# Nanobody substitutions against a Desulfobacteraceae UPF0033 domain-containing protein

The starting design is a 124-residue nanobody that sits on the N-terminal loop and neighbouring strands of a UPF0033 domain-containing protein from unclassified Desulfobacteraceae. None of these binders has been made or tested, and all structures and binding effects are predictions. Numbering runs sequentially along each chain, not by an antibody scheme.

Target sequence, possibly one domain of the protein: MLQKNIHHLDIRGAIAPITFLQVNRAFREMKHGEILEIQGDDADTRQDIFQVMNMFHYQIVGIEDRKTFFRICLKKR

Starting binder: QVQLQQSGGGLVQAGGSLRLSCAASGRTDDVYLIGWFRQAPGKEREFVGGISLLGDTTTYADSVRGRFTISRDDAKATVYLQMNSLKPEDTAVYYCATGPLYDFDLSKTPYDIWGQGTQVTVSS

Backbone model:
Amino acid sequence: MLQKNIHHLDIRGAIAPITFLQVNRAFREMKHGEILEIQGDDADTRQDIFQVMNMFHYQIVGIEDRKTFFRICLKKR
Amino acid sequence: QVQLQQSGGGLVQAGGSLRLSCAASGRTDDVYLIGWFRQAPGKEREFVGGISLLGDTTTYADSVRGRFTISRDDAKATVYLQMNSLKPEDTAVYYCATGPLYDFDLSKTPYDIWGQGTQVTVSS
Repeated sequence: MLQKNIHHLDIRGAIAPITFLQVNRAFREMKHGEILEIQGDDADTRQDIFQVMNMFHYQIVGIEDRKTFFRICLKKR
Repeated sequence: QVQLQQSGGGLVQAGGSLRLSCAASGRTDDVYLIGWFRQAPGKEREFVGGISLLGDTTTYADSVRGRFTISRDDAKATVYLQMNSLKPEDTAVYYCATGPLYDFDLSKTPYDIWGQGTQVTVSS
């Protein structure tokens, strides 16, 4: 099966602790094998995501990083 | 462990059509994109087009846009390259490949798993 179950979370413009809450809630509510795509706009926000993800089992399946934009795709294990 | 098996090549007259297949096996839930490449004799391999399975986005090289179309069959774990209005310049060995999704630009993705290649020959 090539079909993927993808959830989208746009946290551009958000700052901690709101970013922690949004990512934590979204990922916690996912099922095994589902993918979360997170869009953000700065390096501090990206760092916050990785700190939240220490609490979960996940696989990074995509990263896109540009000057004013990033996208990370995380698969829940 | 993902494997890509290709089929569908051959000889066709200019103006004709072919459909190439790229069938994934093994851990197909770990396949997030497929890129298509081609290599003509004496030339470097070039990106033809690709599909992201995480957003169903397709991208094409300028030389094939409007003539080639990428599609998928999720149940068969297969991606297709439909080639229409073929030209002698399209003669090449065609490869499908997969790798991690780094960027919107599928042409710059580091592909690390490759199909075996299939010959397409377009006669004038």

In binder CDR1, T28 hydrogen-bonds to the backbone of target M1, and the backbones of T28, D29 and V31 bond to target K4. Binder D29 and D30 form salt bridges with target K75. Binder Y32 also hydrogen-bonds to that lysine while resting against target K4, I35 and V61.

Binder V31, L53 (CDR2) and the framework residues D74 and A77 surround target L2. On the strands, binder L54 (CDR2) covers target I6 and C73, and F104 (CDR3) lies against target E64 and R71. Each round modifies the best design so far, called the parent.

## Round 1: L101I, Y102M, D103S

If tested, L101I, Y102M and D103S together are expected to come out ahead of the parent. The original CDR3 residues only graze target V61 to E64. Now I101 packs against target I63, M102 makes backbone-to-backbone hydrogen bonds with target V61 and I63, and F104 gains another with I63. S103 remains in slight contact.

CDR3 appears to pair with the edge of a target strand, an arrangement that β-branched isoleucine tends to favor. This round cannot divide the credit, and all three substitutions pass into the new parent.

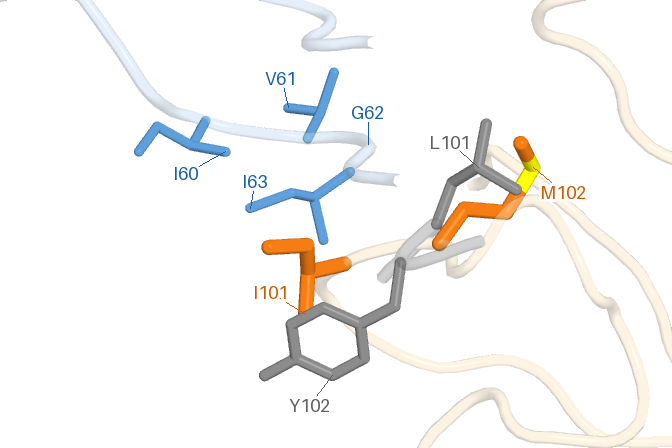
L101I and Y102M by target I60 to I63, with the old binder laid onto the new pose, old side chains gray, new ones orange and target residues blue. Only one of the repeated predictions is pictured each time, with dashes for its possible hydrogen bonds; the text goes by what most predictions agree on, which may be fewer bonds.

## Round 2: Y32R, L53I, F104T

Modelling Y32R, L53I and F104T against the target places them far below the parent. No reliable pose emerges. R32 would put a positive charge near target K4 and K75, I53 reshapes a contact with target L2, and T104 removes a ring that spans target G62 to E64, R71 and C73. Any of these could contribute.

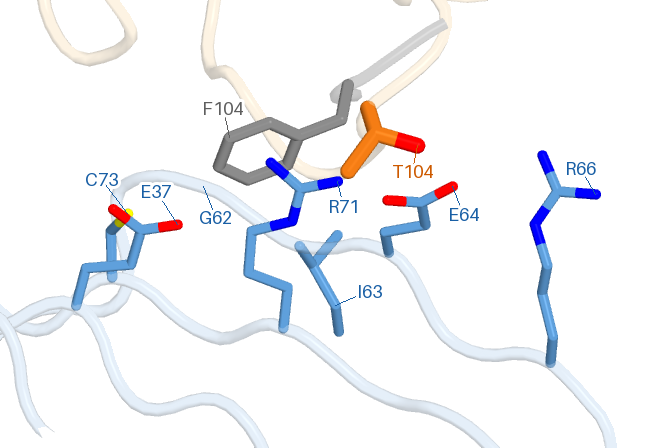
F104T laid onto the parent's pose, with target E37, G62 to E64, R66, R71 and C73.

## Round 3: P100S

For P100S, the predicted outcome is about the same affinity. Proline and serine alike only brush target Q59, I60 and V61, which suggests that this CDR3 position asks little of a small side chain. The parent keeps P100.

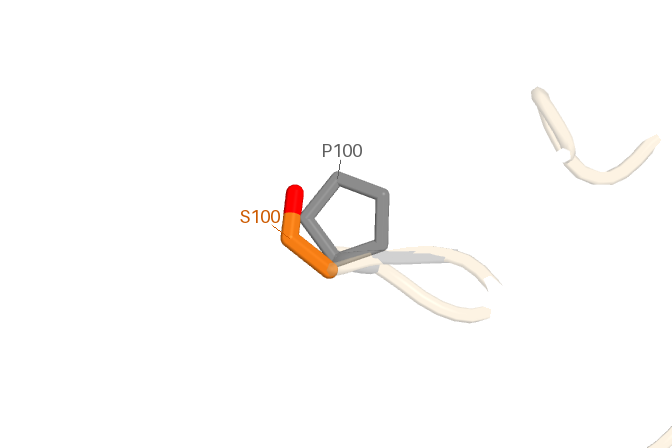
P100S, with no target residue close enough to be drawn.

## Round 4: T28S, D29S, L53P

T28S, D29S and L53P together hurt computed binding severely. The model cannot place the variant with confidence. In the parent, T28 and D29 hold target K4 through their backbones, and L53 rests on target L2. Serines may loosen CDR1 and proline may distort CDR2, but their effects cannot be separated.

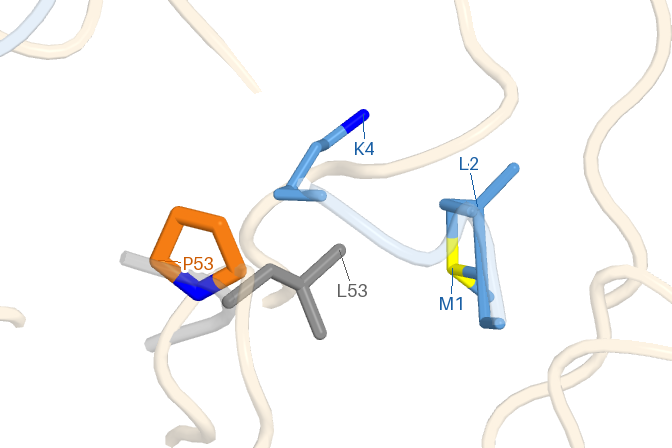
L53P laid onto the parent's pose, near target M1, L2 and K4.

## Round 5: I101L, F104R, L106P

I101L, F104R and L106P on the target give a large predicted impairment. L101 leaves target I63 and only skims V61. R104 trades broad aromatic packing for a salt bridge with target E37, but comes close to the like-charged target R71. Position 106 has no steady contact before or after.

Binder M102 gains packing but loses its backbone bond to target I63, and L54 leaves target V61 and C73. The salt bridge seems poor compensation for this rearrangement.

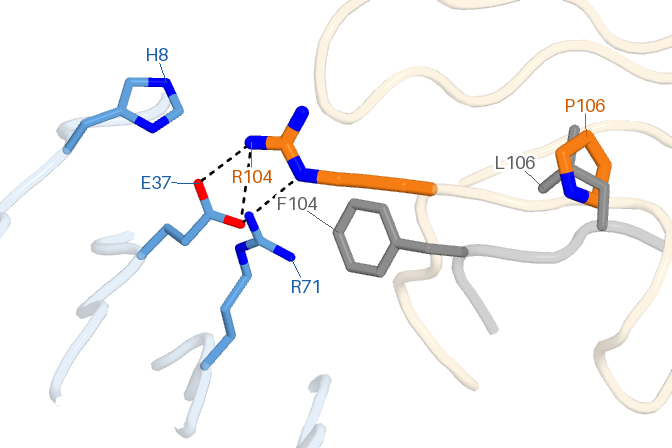
F104R and L106P near target H8, E37 and R71, with the old binder laid onto the new pose.

## Round 6: D30A, L54Y, F104P

In a test, D30A, L54Y and F104P would be expected to fall far behind the parent. The pose is unresolved. A30 cannot form the salt bridge with target K75, and Y54 adds bulk where leucine meets target I6, V61 and C73. P104 lacks both the aromatic ring and a backbone NH for strand pairing. Each is a plausible liability.

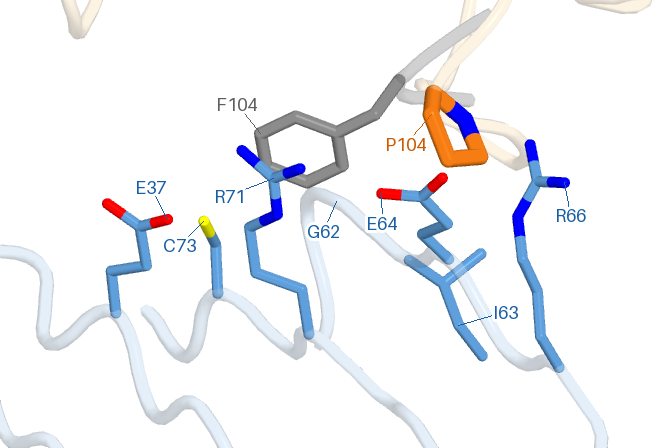
F104P laid onto the parent's pose, with target E37, G62 to E64, R66, R71 and C73.

## Round 7: T28G

The calculation puts T28G far below the parent. This substitution alone leaves no trustworthy pose. Glycine could in principle keep threonine's backbone bond to target K4, so the cost may come from added flexibility in CDR1 or from losing the hydroxyl near target M1.

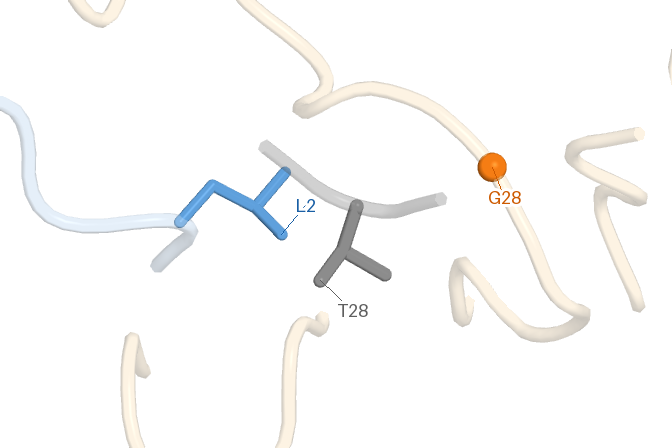
T28G laid onto the parent's pose, beside target L2.

## Round 8: D30V, Y32Q, I101L

The forecast for D30V, Y32Q and I101L is a large loss of affinity. No dependable binding mode is found. V30 removes a charge partner of target K75, Q32 gives up the ring lying on target K4, I35 and V61, and L101 alters the side chain that meets target I63. The loss belongs to the combination.

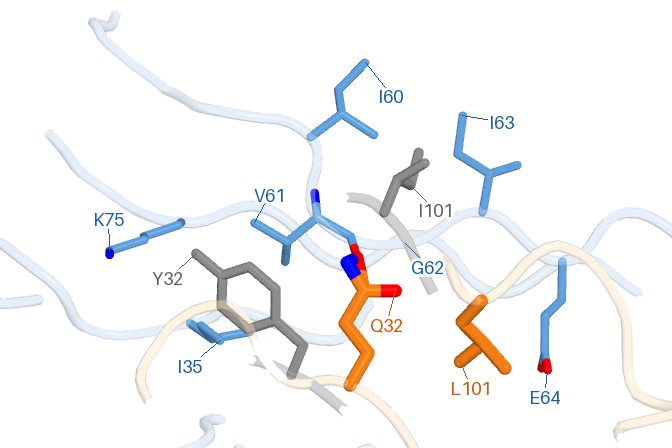
Y32Q and I101L with target I35, I60 to E64 and K75.

## Round 9: M102F

Evaluated in the model, M102F hurts binding. F102 keeps the backbone bonds to target V61 and I63 and adds packing on V61 and G62. However, binder F104 loses its packing on target G62 and its backbone bond to I63, while L54 shifts from target V61 to K4. The rigid ring may displace its neighbours where flexible methionine accommodates them.

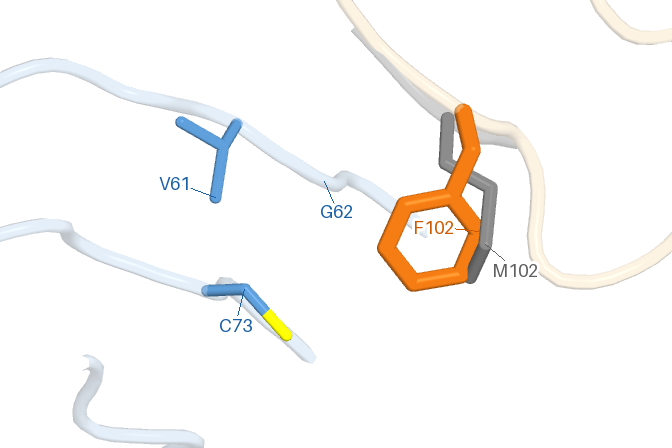
M102F beside target V61, G62 and C73.

## Round 10: V31S, M102Y, F104R

V31S, M102Y and F104R amount to a probable major impairment. Their placement on the target is uncertain. S31 makes a contact with target L2 polar, Y102 restores a ring at the paired strand, and R104 would again approach target R71. The last two echo rounds 9 and 5, though none is isolated here.

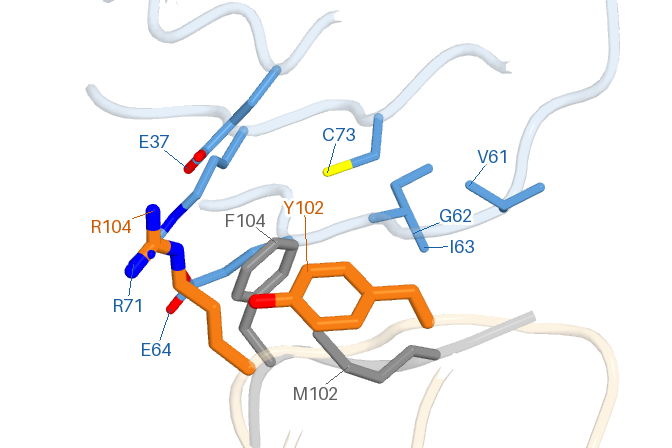
F104R and M102Y laid onto the parent's pose, with target E37, V61 to E64, R71 and C73.

## Round 11: F104N

If measured, F104N is expected to trail the parent by a wide margin. Asparagine keeps the backbone bond to target I63 and the packing on E64, and adds a hydrogen bond to the backbone of target D65. It no longer covers target G62, I63, R71 or C73.

Farther away, binder D29 loses its backbone bond to target K75, and Y32 leaves target I35. A new polar bond apparently cannot replace the surface that phenylalanine buries.

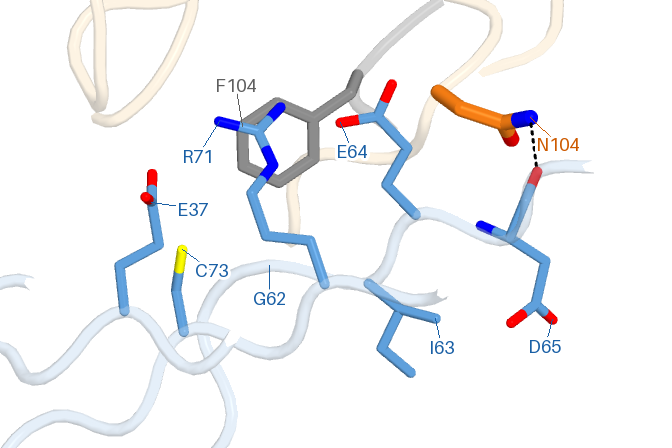
F104N with target E37, G62 to D65, R71 and C73.

## Round 12: I101L

Modelling places I101L below the parent. Leucine packs on target V61 instead of I63. Binder M102 loses its backbone bond to target I63, F104 leaves target G62, and L54 moves from target V61 to K4.

This reversal isolates one part of round 1. The two side chains are isomers, so the preference for isoleucine probably reflects shape, with branching near the backbone supporting the strand pairing.

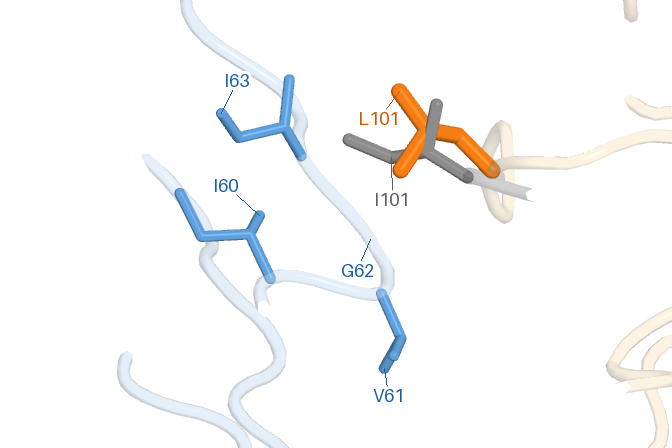
I101L beside target I60 to I63.

## Round 13: V31W, P100Y, M102L

With V31W, P100Y and M102L, the predicted outcome is a steep drop in affinity. The complex has no convincing pose. W31 is much larger than the valine against target L2, Y100 enlarges a peripheral residue, and L102 adds branching at the paired strand. Crowding is possible, but no contacts are available to confirm it.

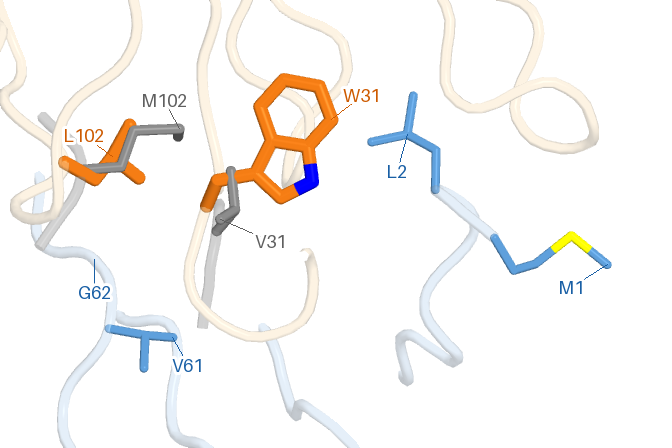
M102L and V31W with target M1, L2, V61 and G62.

## Round 14: I101N

I101N weakens predicted binding sharply. Where isoleucine packs on target I63, asparagine makes no lasting contact, and binder M102 and F104 both lose their backbone bonds to I63. Together with round 12, this suggests that the nonpolar side chain at 101 holds the following backbone against the target.

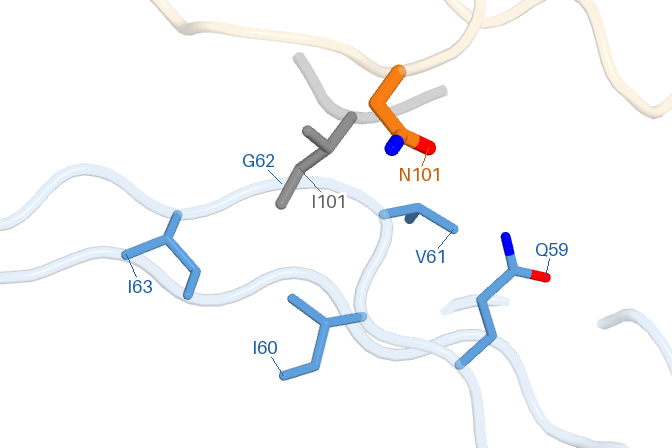
I101N near target Q59 to I63.

## Round 15: V31A, L53I, F104Y

On this target, V31A, L53I and F104Y are a predicted major setback. The model settles on no clear pose. A31 and I53 both alter the nonpolar surface around target L2, and Y104 adds a hydroxyl to the ring covering the strands. These changes look conservative, and it is unclear which of them matters.

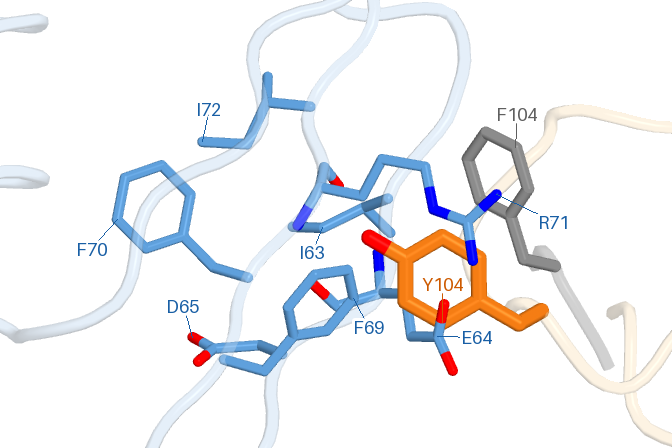
F104Y laid onto the parent's pose, with target I63 to D65 and F69 to I72.

## Round 16: T28D

Put to the test, T28D should bind less well than the parent, according to the model. Aspartate hydrogen-bonds to the backbone of target M1, but threonine's backbone bond to target K4 is gone. So are the backbone bonds from binder D29 to target K75 and from F104 to target I63. As with glycine, the replacement may fail to hold CDR1 in shape, despite the positive charges nearby.

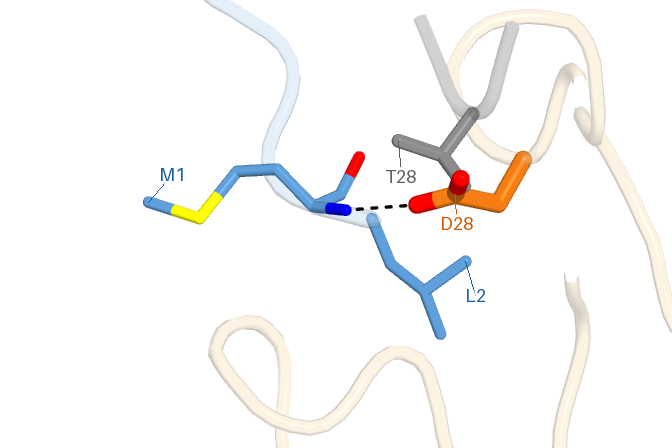
T28D beside target M1 and L2.

## Round 17: T28S, D29E, L54I

Computation ranks T28S, D29E and L54I far below the parent. The variant cannot be positioned reliably. S28 drops a methyl group and E29 lengthens a side chain in the segment holding target K4 and K75, while I54 moves a branch over target I6, V61 and C73. Keeping each residue's chemical class seems insufficient.

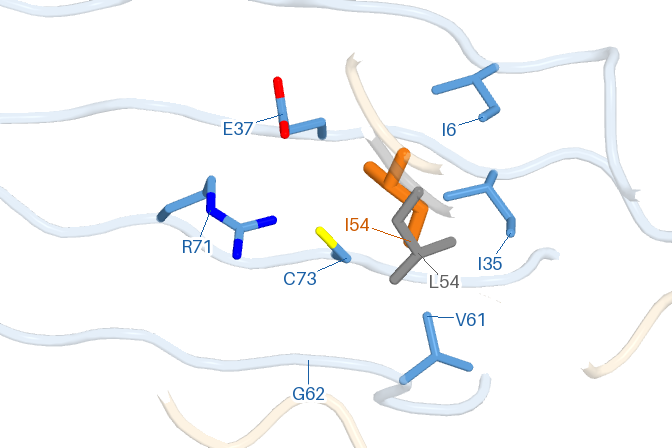
L54I with target I6, I35, E37, V61, G62, R71 and C73.

## Round 18: S103H

For S103H, the predicted outcome is a gain of affinity. Serine hardly reaches target I63, whereas histidine packs against it, with no contact changes noted elsewhere. The imidazole ring probably covers more of this nonpolar side chain without disturbing the strand pairing. H103 joins the parent.

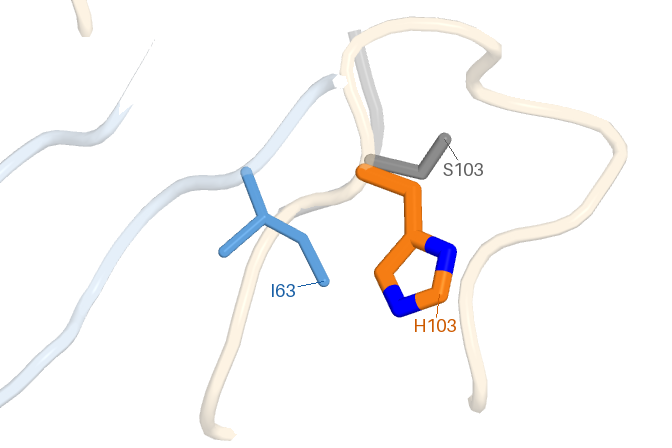
S103H beside target I63.

## Round 19: L53V, L54W, F104W

L53V, L54W and F104W together hurt modelled binding badly. V53 packs on target M1 instead of L2. W54 leaves target I6 and V61, hydrogen-bonds to target E37 and occupies the patch that binder F104 covers in the parent. W104 shifts to target E64 and R66 and lacks the backbone bond to I63.

Binder M102 gains packing, but T28 loses its bonds to target M1 and K4, and D29 its bond to target K75. The larger rings appear to reseat the binder at the expense of CDR1.

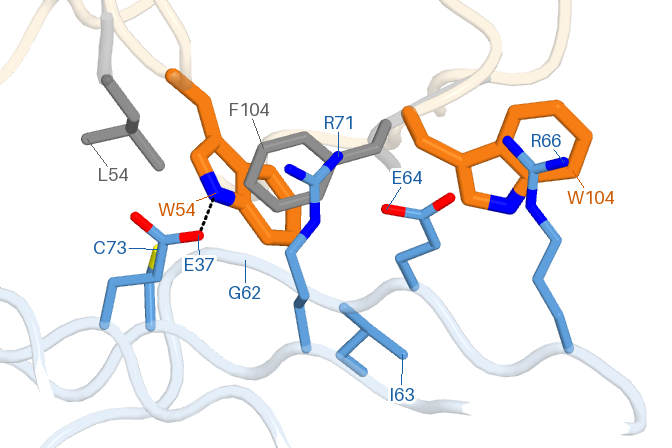
L54W and F104W with target E37, G62 to E64, R66, R71 and C73.

## The final design

The best design is the one from round 18, which differs from the start by L101I, Y102M and D103H. It is predicted to bind far better than the starting nanobody, with moderate confidence in the interface.

Final binder: QVQLQQSGGGLVQAGGSLRLSCAASGRTDDVYLIGWFRQAPGKEREFVGGISLLGDTTTYADSVRGRFTISRDDAKATVYLQMNSLKPEDTAVYYCATGPIMHFDLSKTPYDIWGQGTQVTVSS

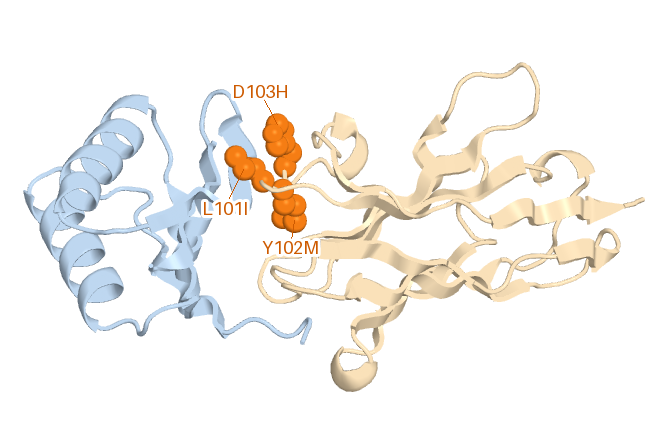
The final complex, with the target pale blue, the binder pale orange and the side chains that differ from the start as orange spheres.

## What this target wants

The predictions favor a CDR3 that pairs its backbone with target V61 and I63. At binder position 101 they prefer β-branched, nonpolar isoleucine to leucine or asparagine, and at 102 flexible methionine to phenylalanine. Histidine at 103 adds cover for target I63, and phenylalanine at 104 spans target G62 to E64, R71 and C73. Position 100 accepts proline or serine.

They also favor threonine at binder position 28, within a CDR1 that holds target K4 and K75. The best design keeps acidic D29 and D30, aromatic Y32, nonpolar V31 and L53 around target L2, and L54 on the strands. Those residues are only changed in combinations, so their individual importance is less certain.

The changes to avoid are those that trade nonpolar packing for a lone polar contact, or add bulk that displaces neighbours. In these models, a new contact does not make up for disturbing the backbone hydrogen bonds of CDR1 or CDR3.